# Reading a nanobody interface on a Leptonema illini polymerase beta domain

The surface this binder covers is a largely helical patch, edged by loops, on the DNA polymerase beta domain protein region from Leptonema illini. The binder is a 121-residue nanobody (VHH). Nothing here is measured: structures and outcomes alike are computed.

Target sequence: MGLELTAELANICAKWQISQLSVFGSFARGQARADSDIDLLVVFAPSAQIGLLDHVRMQRDFESYFGRPVDIITQSALDRMSNSARKEDIVKHLKIIYAA

Starting nanobody: QVQLVESGGGLVQAGGSLRLSCAASGYDDSLDIFGWFRQAPGKEREGVAAMDASGTVILYADSVKGRFTISRDKGKNTVYLQMDSLKPEDTATYYCAAADDGYGSFEPIHWGQGTQVTVSS

Folding the sequences together gives this model.
Amino acid sequence: MGLELTAELANICAKWQISQLSVFGSFARGQARADSDIDLLVVFAPSAQIGLLDHVRMQRDFESYFGRPVDIITQSALDRMSNSARKEDIVKHLKIIYAA
Amino acid sequence: QVQLVESGGGLVQAGGSLRLSCAASGYDDSLDIFGWFRQAPGKEREGVAAMDASGTVILYADSVKGRFTISRDKGKNTVYLQMDSLKPEDTATYYCAAADDGYGSFEPIHWGQGTQVTVSS
Repeated sequence: MGLELTAELANICAKWQISQLSVFGSFARGQARADSDIDLLVVFAPSAQIGLLDHVRMQRDFESYFGRPVDIITQSALDRMSNSARKEDIVKHLKIIYAA
Repeated sequence: QVQLVESGGGLVQAGGSLRLSCAASGYDDSLDIFGWFRQAPGKEREGVAAMDASGTVILYADSVKGRFTISRDKGKNTVYLQMDSLKPEDTATYYCAAADDGYGSFEPIHWGQGTQVTVSS
């Protein structure tokens, strides 16, 4: 699966005021199976106000774009993560695909 | 004009269950995102559960995962929140929310008037 930036992906990121979109997990490590979910880390612009309903729309947009389920975490959720081994694994294998 | 009316709130003992309903009217199939929010006295309103109209995307707050379930009637007229294993911390006014199929994150959210849920120990 290609994870290169396209105009469509950039438009989704702009729509949701995303300043950085990264992939982690199996896709970032090149170990994804045909049925693997895509793990995304999003960083929002400082002025963004993204609520729970917006998260549903955003996840729907990315799932439609990628043609498969996505798991989205925010930078703030990553910062609050107490499981240090998981946090380190995410950061170690982070691959940036969009930056505003 | 979209109107959302919640029902099903009440007083329940800890460990109990309630089912909230949200009847939607005054729309023409434009509503595509639905959610439940809650607000305890002195606290900010927080999201509890949300889903898109097709049921393909469903999200829950961490504090309610495994205990609460959001669902819709096939006719698109009613959204439900099944609340199981209730805790005193779930005490709040619960609000139904919906938004129509528009561009961007800034489309108006329609809110119900709220229904009180009180969980006693």

Numbering runs sequentially along each chain, with no antibody scheme. At the start, binder I33, F37, A50, V57, L59 and I109 sit around the target's L52, L53 and V56. Binder D32 pairs with target R57 and R60, and binder S105 rests on target W16. Every substitution is in the binder and is made on the best design so far.

## 1. D32->E/I33->L/S105->L

From what the model says, D32->E/I33->L/S105->L likely diminishes binding sharply. In CDR1, D32 forms salt bridges with target R57 and R60 and I33 nestles against target L53, V56 and R57, while S105 in CDR3 meets target W16. The candidate has no reliable pose, so its contacts cannot explain the loss. The CDR1 changes preserve chemistry, which leaves shape or the bulkier L105 as suspects.

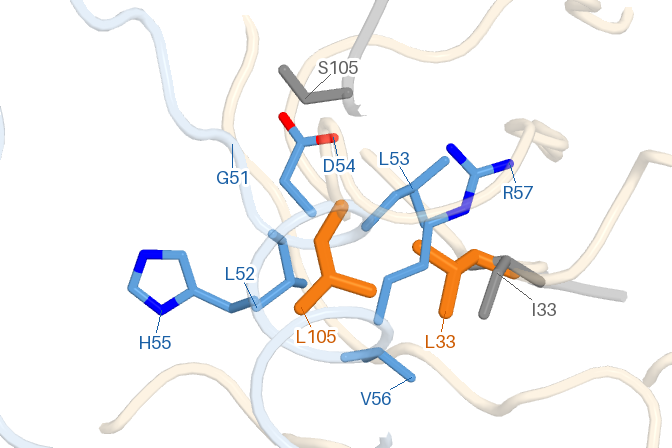
S105->L and I33->L overlaid on the earlier pose near target L53, V56 and R57, with old side chains gray, new ones orange and target residues blue. Here and below, any dashes link polar atoms that lie close in one sampled model; some don't hold up in repeat predictions, and the text doesn't count them.

## 2. V57->I/S105->P/F106->G

Seemingly, this variant's predicted affinity is higher than the starting design's. In CDR2, I57 keeps valine's contacts with target V56, Q59 and R60 and also reaches E63. In CDR3, P105 stays on target W16, and G106 gives up phenylalanine's faint touch on target Q17. Binder D52 loosens from target R60. Extra reach or a reshaped loop may be responsible, and all three substitutions carry forward.

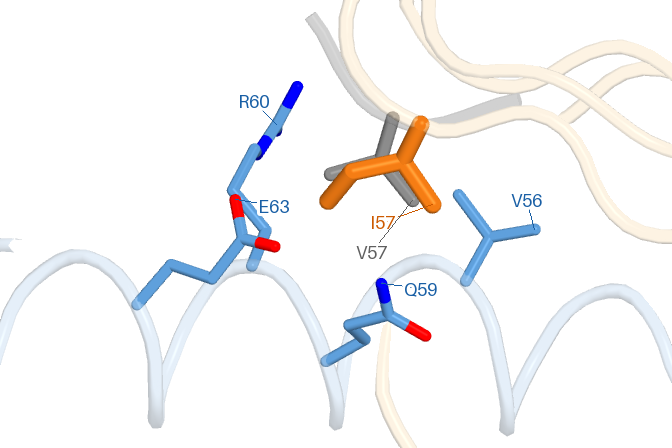
V57->I beside target V56, Q59, R60 and E63.

## 3. D101->K/Y103->A

The computed verdict on D101->K/Y103->A is a roughly equivalent binder. In CDR3, D101 only grazes target R57, and K101 makes no lasting contact. A103 retains the backbone hydrogen bond to target R57, suggesting the tyrosine ring is dispensable. Binder I109 slips off target L53. Neither substitution is kept.

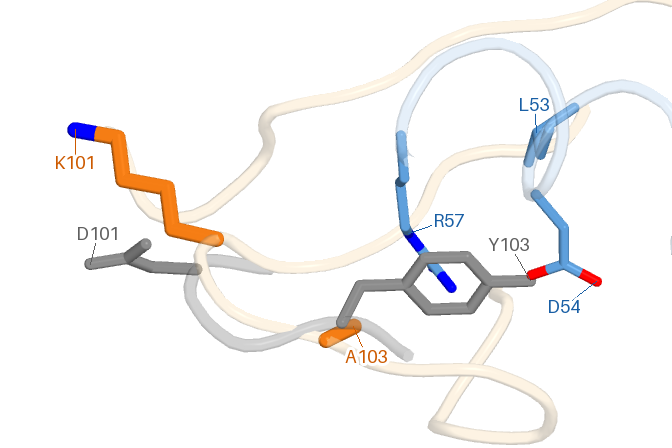
Y103->A and D101->K near target L53, D54 and R57.

## 4. F34->M/A50->D/D100->Q

Here the modelled binding is far weaker than that of the best design so far. Beforehand, F34 (CDR1) brushes target L53, A50 (CDR2) lies against target L52, and the D100 backbone (CDR3) bonds to target R57. No dependable pose emerges afterward. A carboxylate pressed against leucine is a plausible culprit, though it is not tested alone.

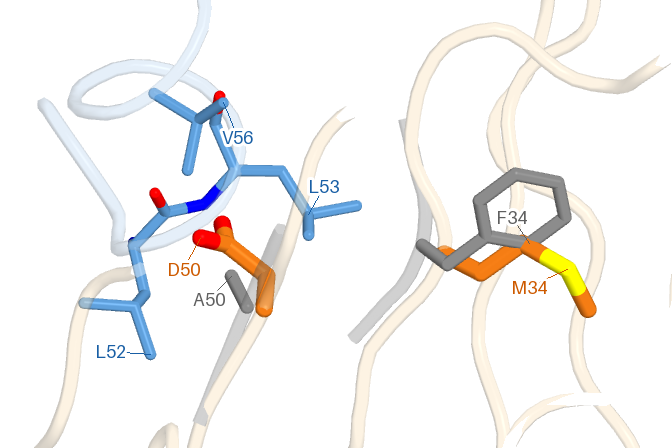
A50->D and F34->M overlaid on the earlier pose by target L52, L53 and V56.

## 5. D32->Y/M51->Q/G102->D

If this candidate is tested, it is expected to come out far behind the best design so far. Y32 cannot replace aspartate's salt bridge to target R60. Q51 in CDR2 loses methionine's light touch on target V56, and CDR3 position 102 stays unengaged. The binder shifts, pulling I33 off target L53 and V56 and breaking the D100 bond to target R57. Removing the charge at 32 may unsettle CDR1.

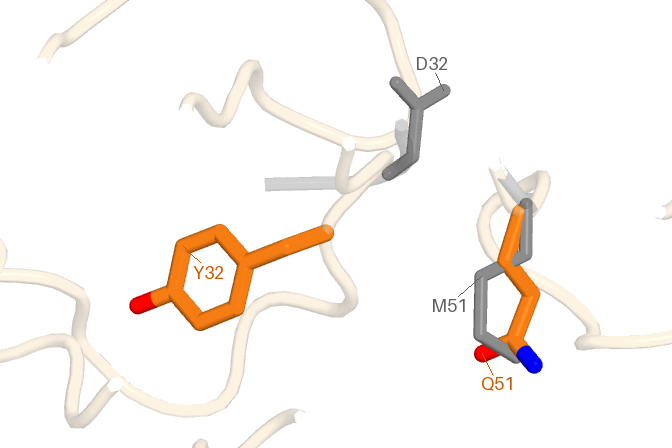
D32->Y and M51->Q, with the old binder overlaid on the new pose and no target residue close enough to draw.

## 6. D32->A/G35->S/P105->S

Per the model, these substitutions probably impair recognition severely. Alanine cannot pair with target R60, S35 adds a side chain where CDR1 skims target L53, and S105 removes the proline on target W16. The new pose is too uncertain to read. Since the starting design docks with S105, the CDR1 changes look more suspect.

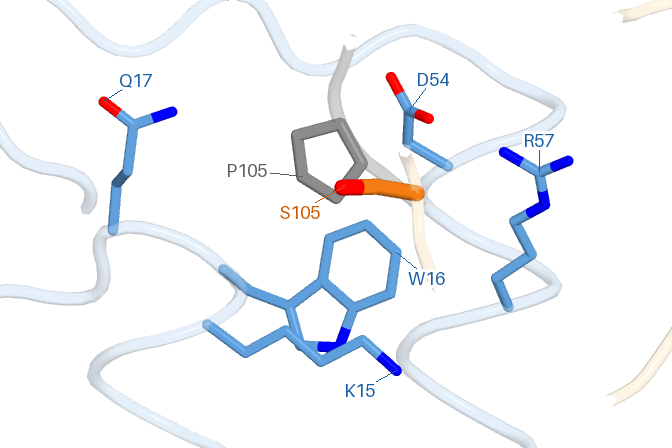
P105->S near target K15, W16 and Q17.

## 7. I57->D/L59->Q

The model suggests that I57->D/L59->Q greatly reduces binding. Binder D57 trades isoleucine's broad packing for a negative charge near target E63. Binder Q59 keeps leucine's contacts with target L52, H55 and V56 and adds a hydrogen bond to the target's own Q59, while binder A50 gains target L53. Repulsion and a more polar CDR2 face probably outweigh those additions.

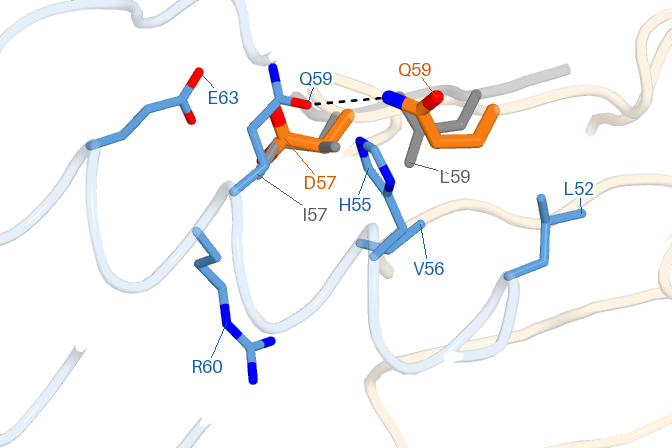
L59->Q and I57->D against target L52, H55, V56, Q59, R60 and E63.

## 8. A50->S/D52->L/I57->R

This variant's affinity appears, by prediction, much lower than that of the best design so far. In CDR2, A50 touches target L52, D52 sits loosely by target V56 and R60, and I57 spans target V56 to E63. No trustworthy pose follows. An arginine at binder position 57 might reach target E63, but it would also neighbor target R60 just as a nearby acid is removed.

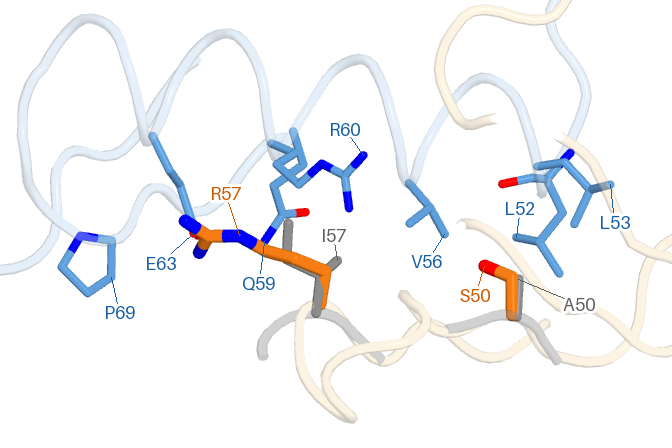
I57->R and A50->S overlaid on the earlier pose near target L52, V56, R60 and E63.

## 9. D32->R/I33->N/D100->N

For D32->R/I33->N/D100->N, the predicted verdict is a badly impaired binder, and the model cannot place it with confidence. R32 puts a positive charge where aspartate paired with target R60, and N33 makes the contact with target L53 and V56 polar. Either could hurt. N100 looks milder, since that position bonds to target R57 through its backbone.

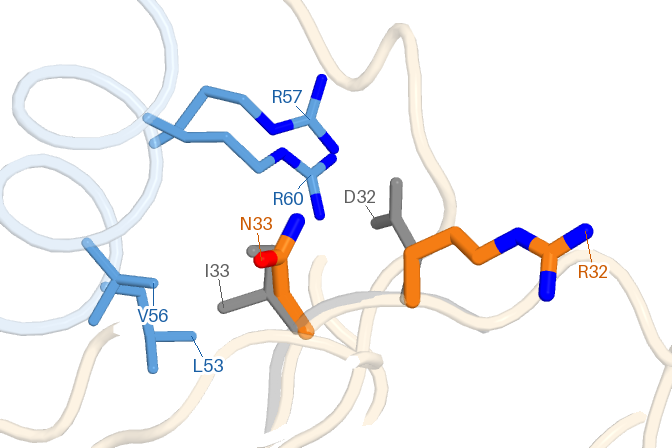
I33->N and D32->R overlaid on the earlier pose by target L53, V56, R57 and R60.

## 10. D32->Y/D101->S/G102->D

The binding computed for this variant is much weaker than that of the best design so far. Y32 again removes the partner of target R60, while positions 101 and 102 have little or no contact to lose. No clear pose results. Every replacement of D32 has fared badly, even glutamate, though always alongside other substitutions.

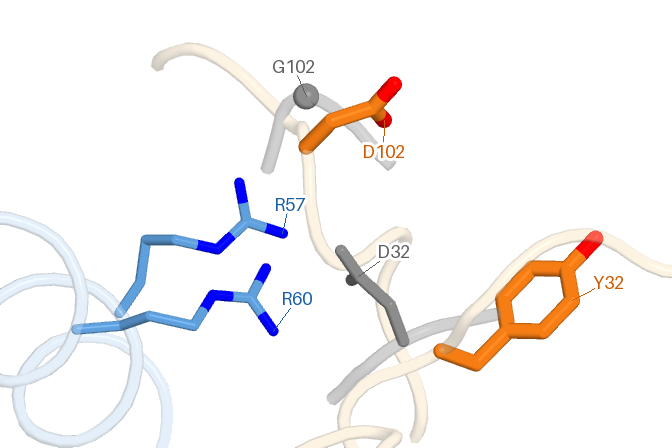
G102->D and D32->Y overlaid on the earlier pose near target R57 and R60.

## 11. I33->V/Y103->S

If I33->V/Y103->S is tested, it should come out ahead of the best design so far, by the model's estimate. The smaller V33 still covers target L53, V56 and R57. S103 only skims target K15 and R57, and the backbone bonds from 100 and 103 to target R57 give way to bonds from G102 and G104. Binder D101 now forms a salt bridge with that arginine.

Smaller side chains may let CDR3 settle around it, though neither substitution is isolated. Both carry forward, in a design where binder D52 and D101 also pair with target R60.

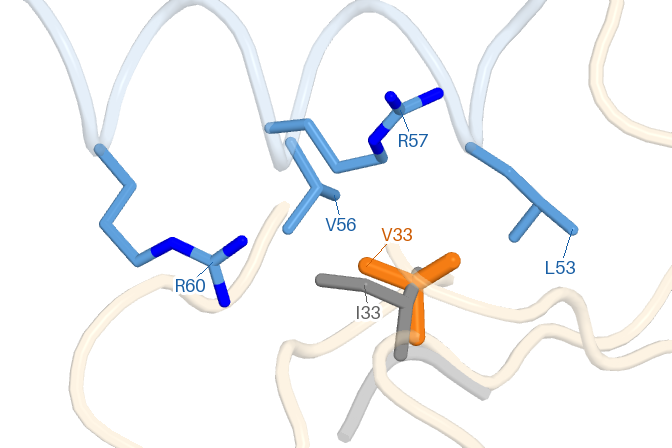
I33->V beside target L53, V56, R57 and R60.

## 12. V33->D/A50->D

According to the model, V33->D/A50->D probably damages recognition heavily. V33 lies on target L53, V56 and R57, and A50 on target L52. The candidate finds no convincing pose. The likely reason is the cost of stripping water from carboxylates to set them against a greasy surface, even with an arginine nearby.

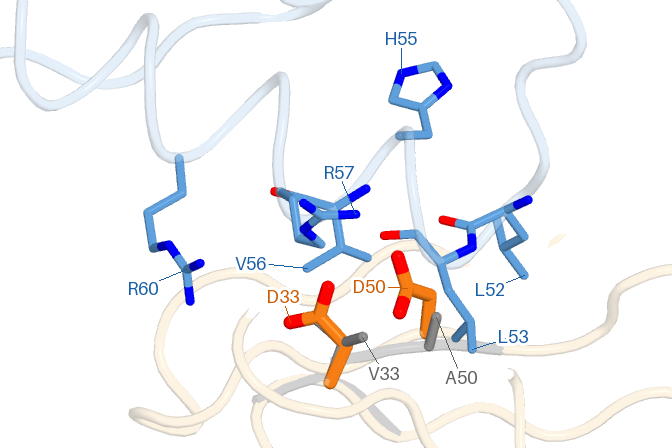
A50->D and V33->D overlaid on the earlier pose near target L52, L53, V56 and R57.

## 13. F34->R/D52->Q

Going by the model, F34->R/D52->Q likely weakens binding drastically. Q52 lacks the charge for aspartate's salt bridge with target R60. F34 has only marginal contact with target L53, so arginine there might instead disturb the nanobody's own packing. Without a credible pose, both explanations remain guesses.

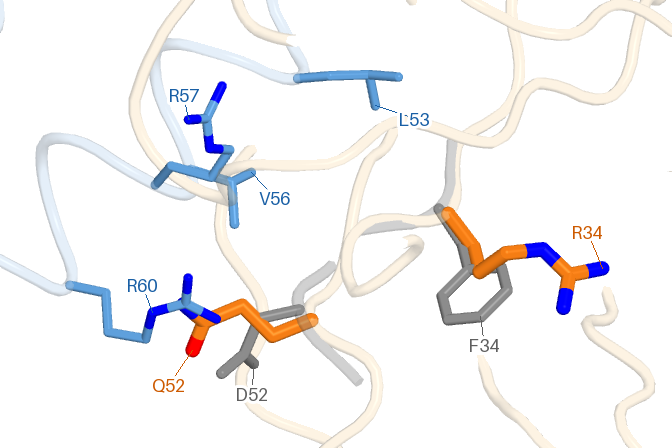
D52->Q and F34->R overlaid on the earlier pose by target L53, V56, R57 and R60.

## 14. A99->Y/G102->K

Seemingly, this variant's modelled affinity is lower than that of the best design so far. In CDR3, A99 hardly reaches target L53, whereas Y99 packs against target L53, D54 and R57 and hydrogen-bonds to D54. However, K102 loses glycine's backbone bond to target R57, D101 loses its salt bridges, and P105 leaves target Q17. Binder D32 and S103 pick up target R57, apparently without making up for the disturbed loop.

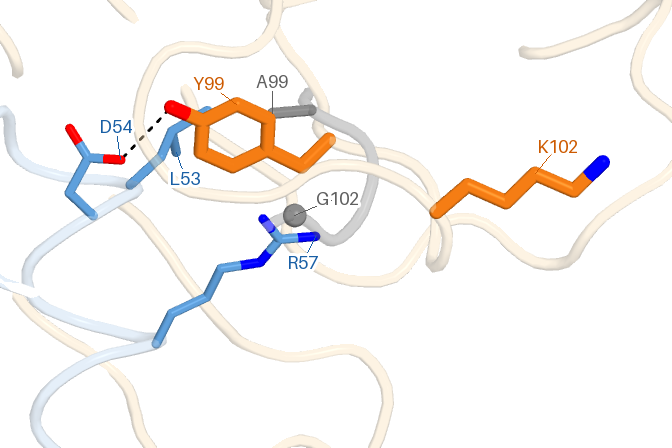
A99->Y and G102->K near target L53, D54 and R57.

## 15. F34->Y/D52->T/A99->K

The model's verdict on F34->Y/D52->T/A99->K is a greatly impaired binder. Y34 stays at the fringe of target L53, and T52 exchanges the salt bridge with target R60 for contact with V56. K99 pairs with target D54 and bonds to R57 through its backbone, but brings like charge near that arginine. Although binder D32 and D100 engage target R57, D101 loses its salt bridges and V33 leaves target V56. Poorer charge matching probably contributes.

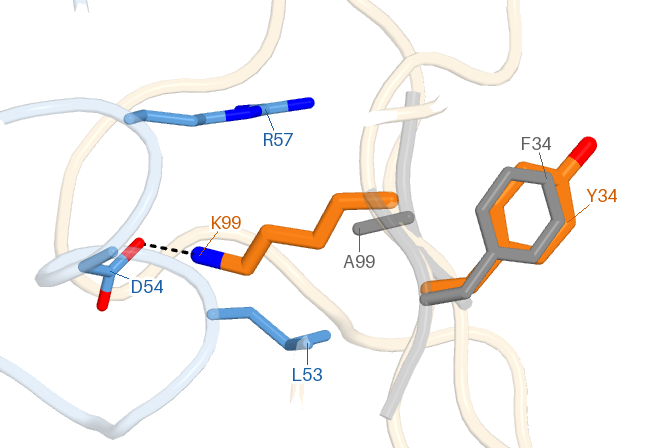
A99->K and F34->Y beside target L53, D54 and R57.

## 16. D101->K/G102->D

With D101->K/G102->D, predicted binding is weaker than that of the best design so far. K101 forfeits the salt bridges with target R57 and R60, and the acid at 102 makes no stable contact, losing glycine's backbone bond. Binder G104 releases target R57 as D32 and S103 take it up, and P105 leaves target Q17 and I50. D101->K was tolerated in candidate 3, perhaps because D101 then had no salt bridge to lose.

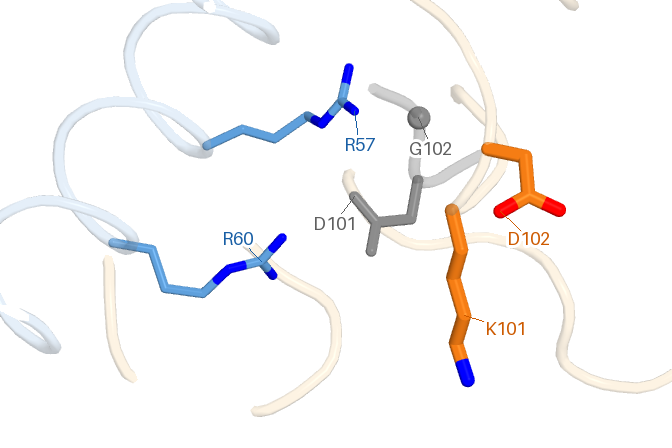
D101->K and G102->D near target R57 and R60.

## 17. A99->K/D100->R/D101->K

On prediction, this candidate should finish well behind the best design so far. A99 and D100 have only glancing contacts, while D101 pairs with target R57 and R60. None of their basic replacements holds the target, probably because those arginines repel them. The pose moves, separating binder I57 from target E63, G102 from target R57, and P105 from target Q17.

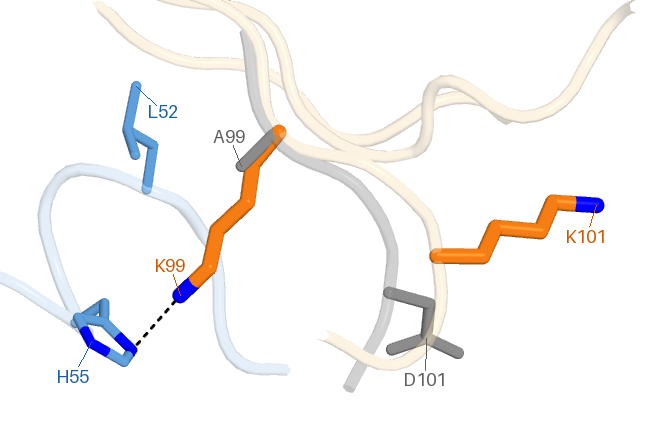
D101->K and A99->K near target L52 and H55, with the old binder overlaid on the new pose.

## 18. L59->Y/G104->L

Per the model, L59->Y/G104->L probably impairs recognition by a wide margin. Y59 keeps target H55 and V56 and hydrogen-bonds to target Q59, but abandons L52. L104 merely brushes target D54 and R57. The G102 and G104 backbone bonds to target R57 disappear, along with the D101 salt bridges. New links from binder D32 and S103 to target R57, and from G106 to target Q49, seem not to compensate. The loop may need glycine's flexibility.

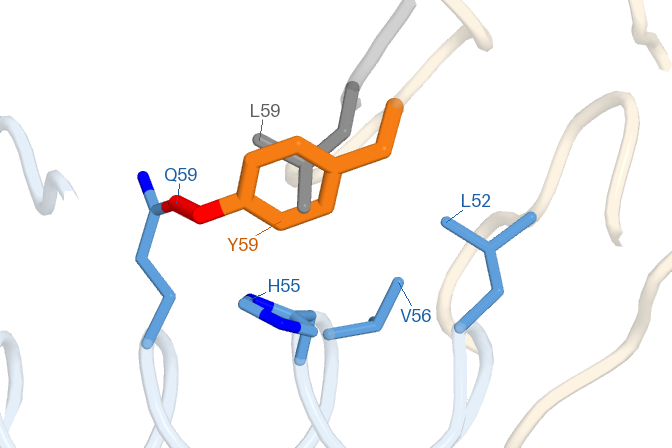
L59->Y against target L52, H55, V56 and Q59.

## What the target wants

The best design overall is candidate 11, carrying I33->V/V57->I/Y103->S/S105->P/F106->G. It is predicted to bind far better than the start, with moderate confidence in its modelled interface.

Final nanobody: QVQLVESGGGLVQAGGSLRLSCAASGYDDSLDVFGWFRQAPGKEREGVAAMDASGTIILYADSVKGRFTISRDKGKNTVYLQMDSLKPEDTATYYCAAADDGSGPGEPIHWGQGTQVTVSS

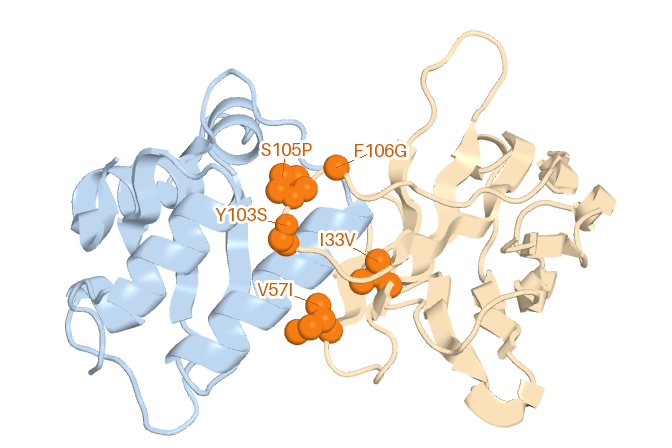
The whole final complex, with the target pale blue, the binder pale orange and side chains that differ from the start as orange spheres.

Because substitutions come in groups, individual preferences are inferences. The predictions favor nonpolar cover for target L52, L53 and V56, supplied by binder V33, F37, A50, I57, L59 and I109, with P105 resting on target W16, Q17 and I50. They favor aspartates at binder 32, 52 and 101 for target R60, with D101 also serving R57, and glycines at 102 and 104 whose backbones can bond to that arginine.

They disfavor charged or polar groups on the hydrophobic patch, an acid at binder 57 beside target E63, and added positive charge facing the arginines. Bulk at binder 99, 102 or 104 also looks costly, as the candidates that carry it lose the close fit of CDR3 around target R57 even when they gain hydrogen bonds elsewhere.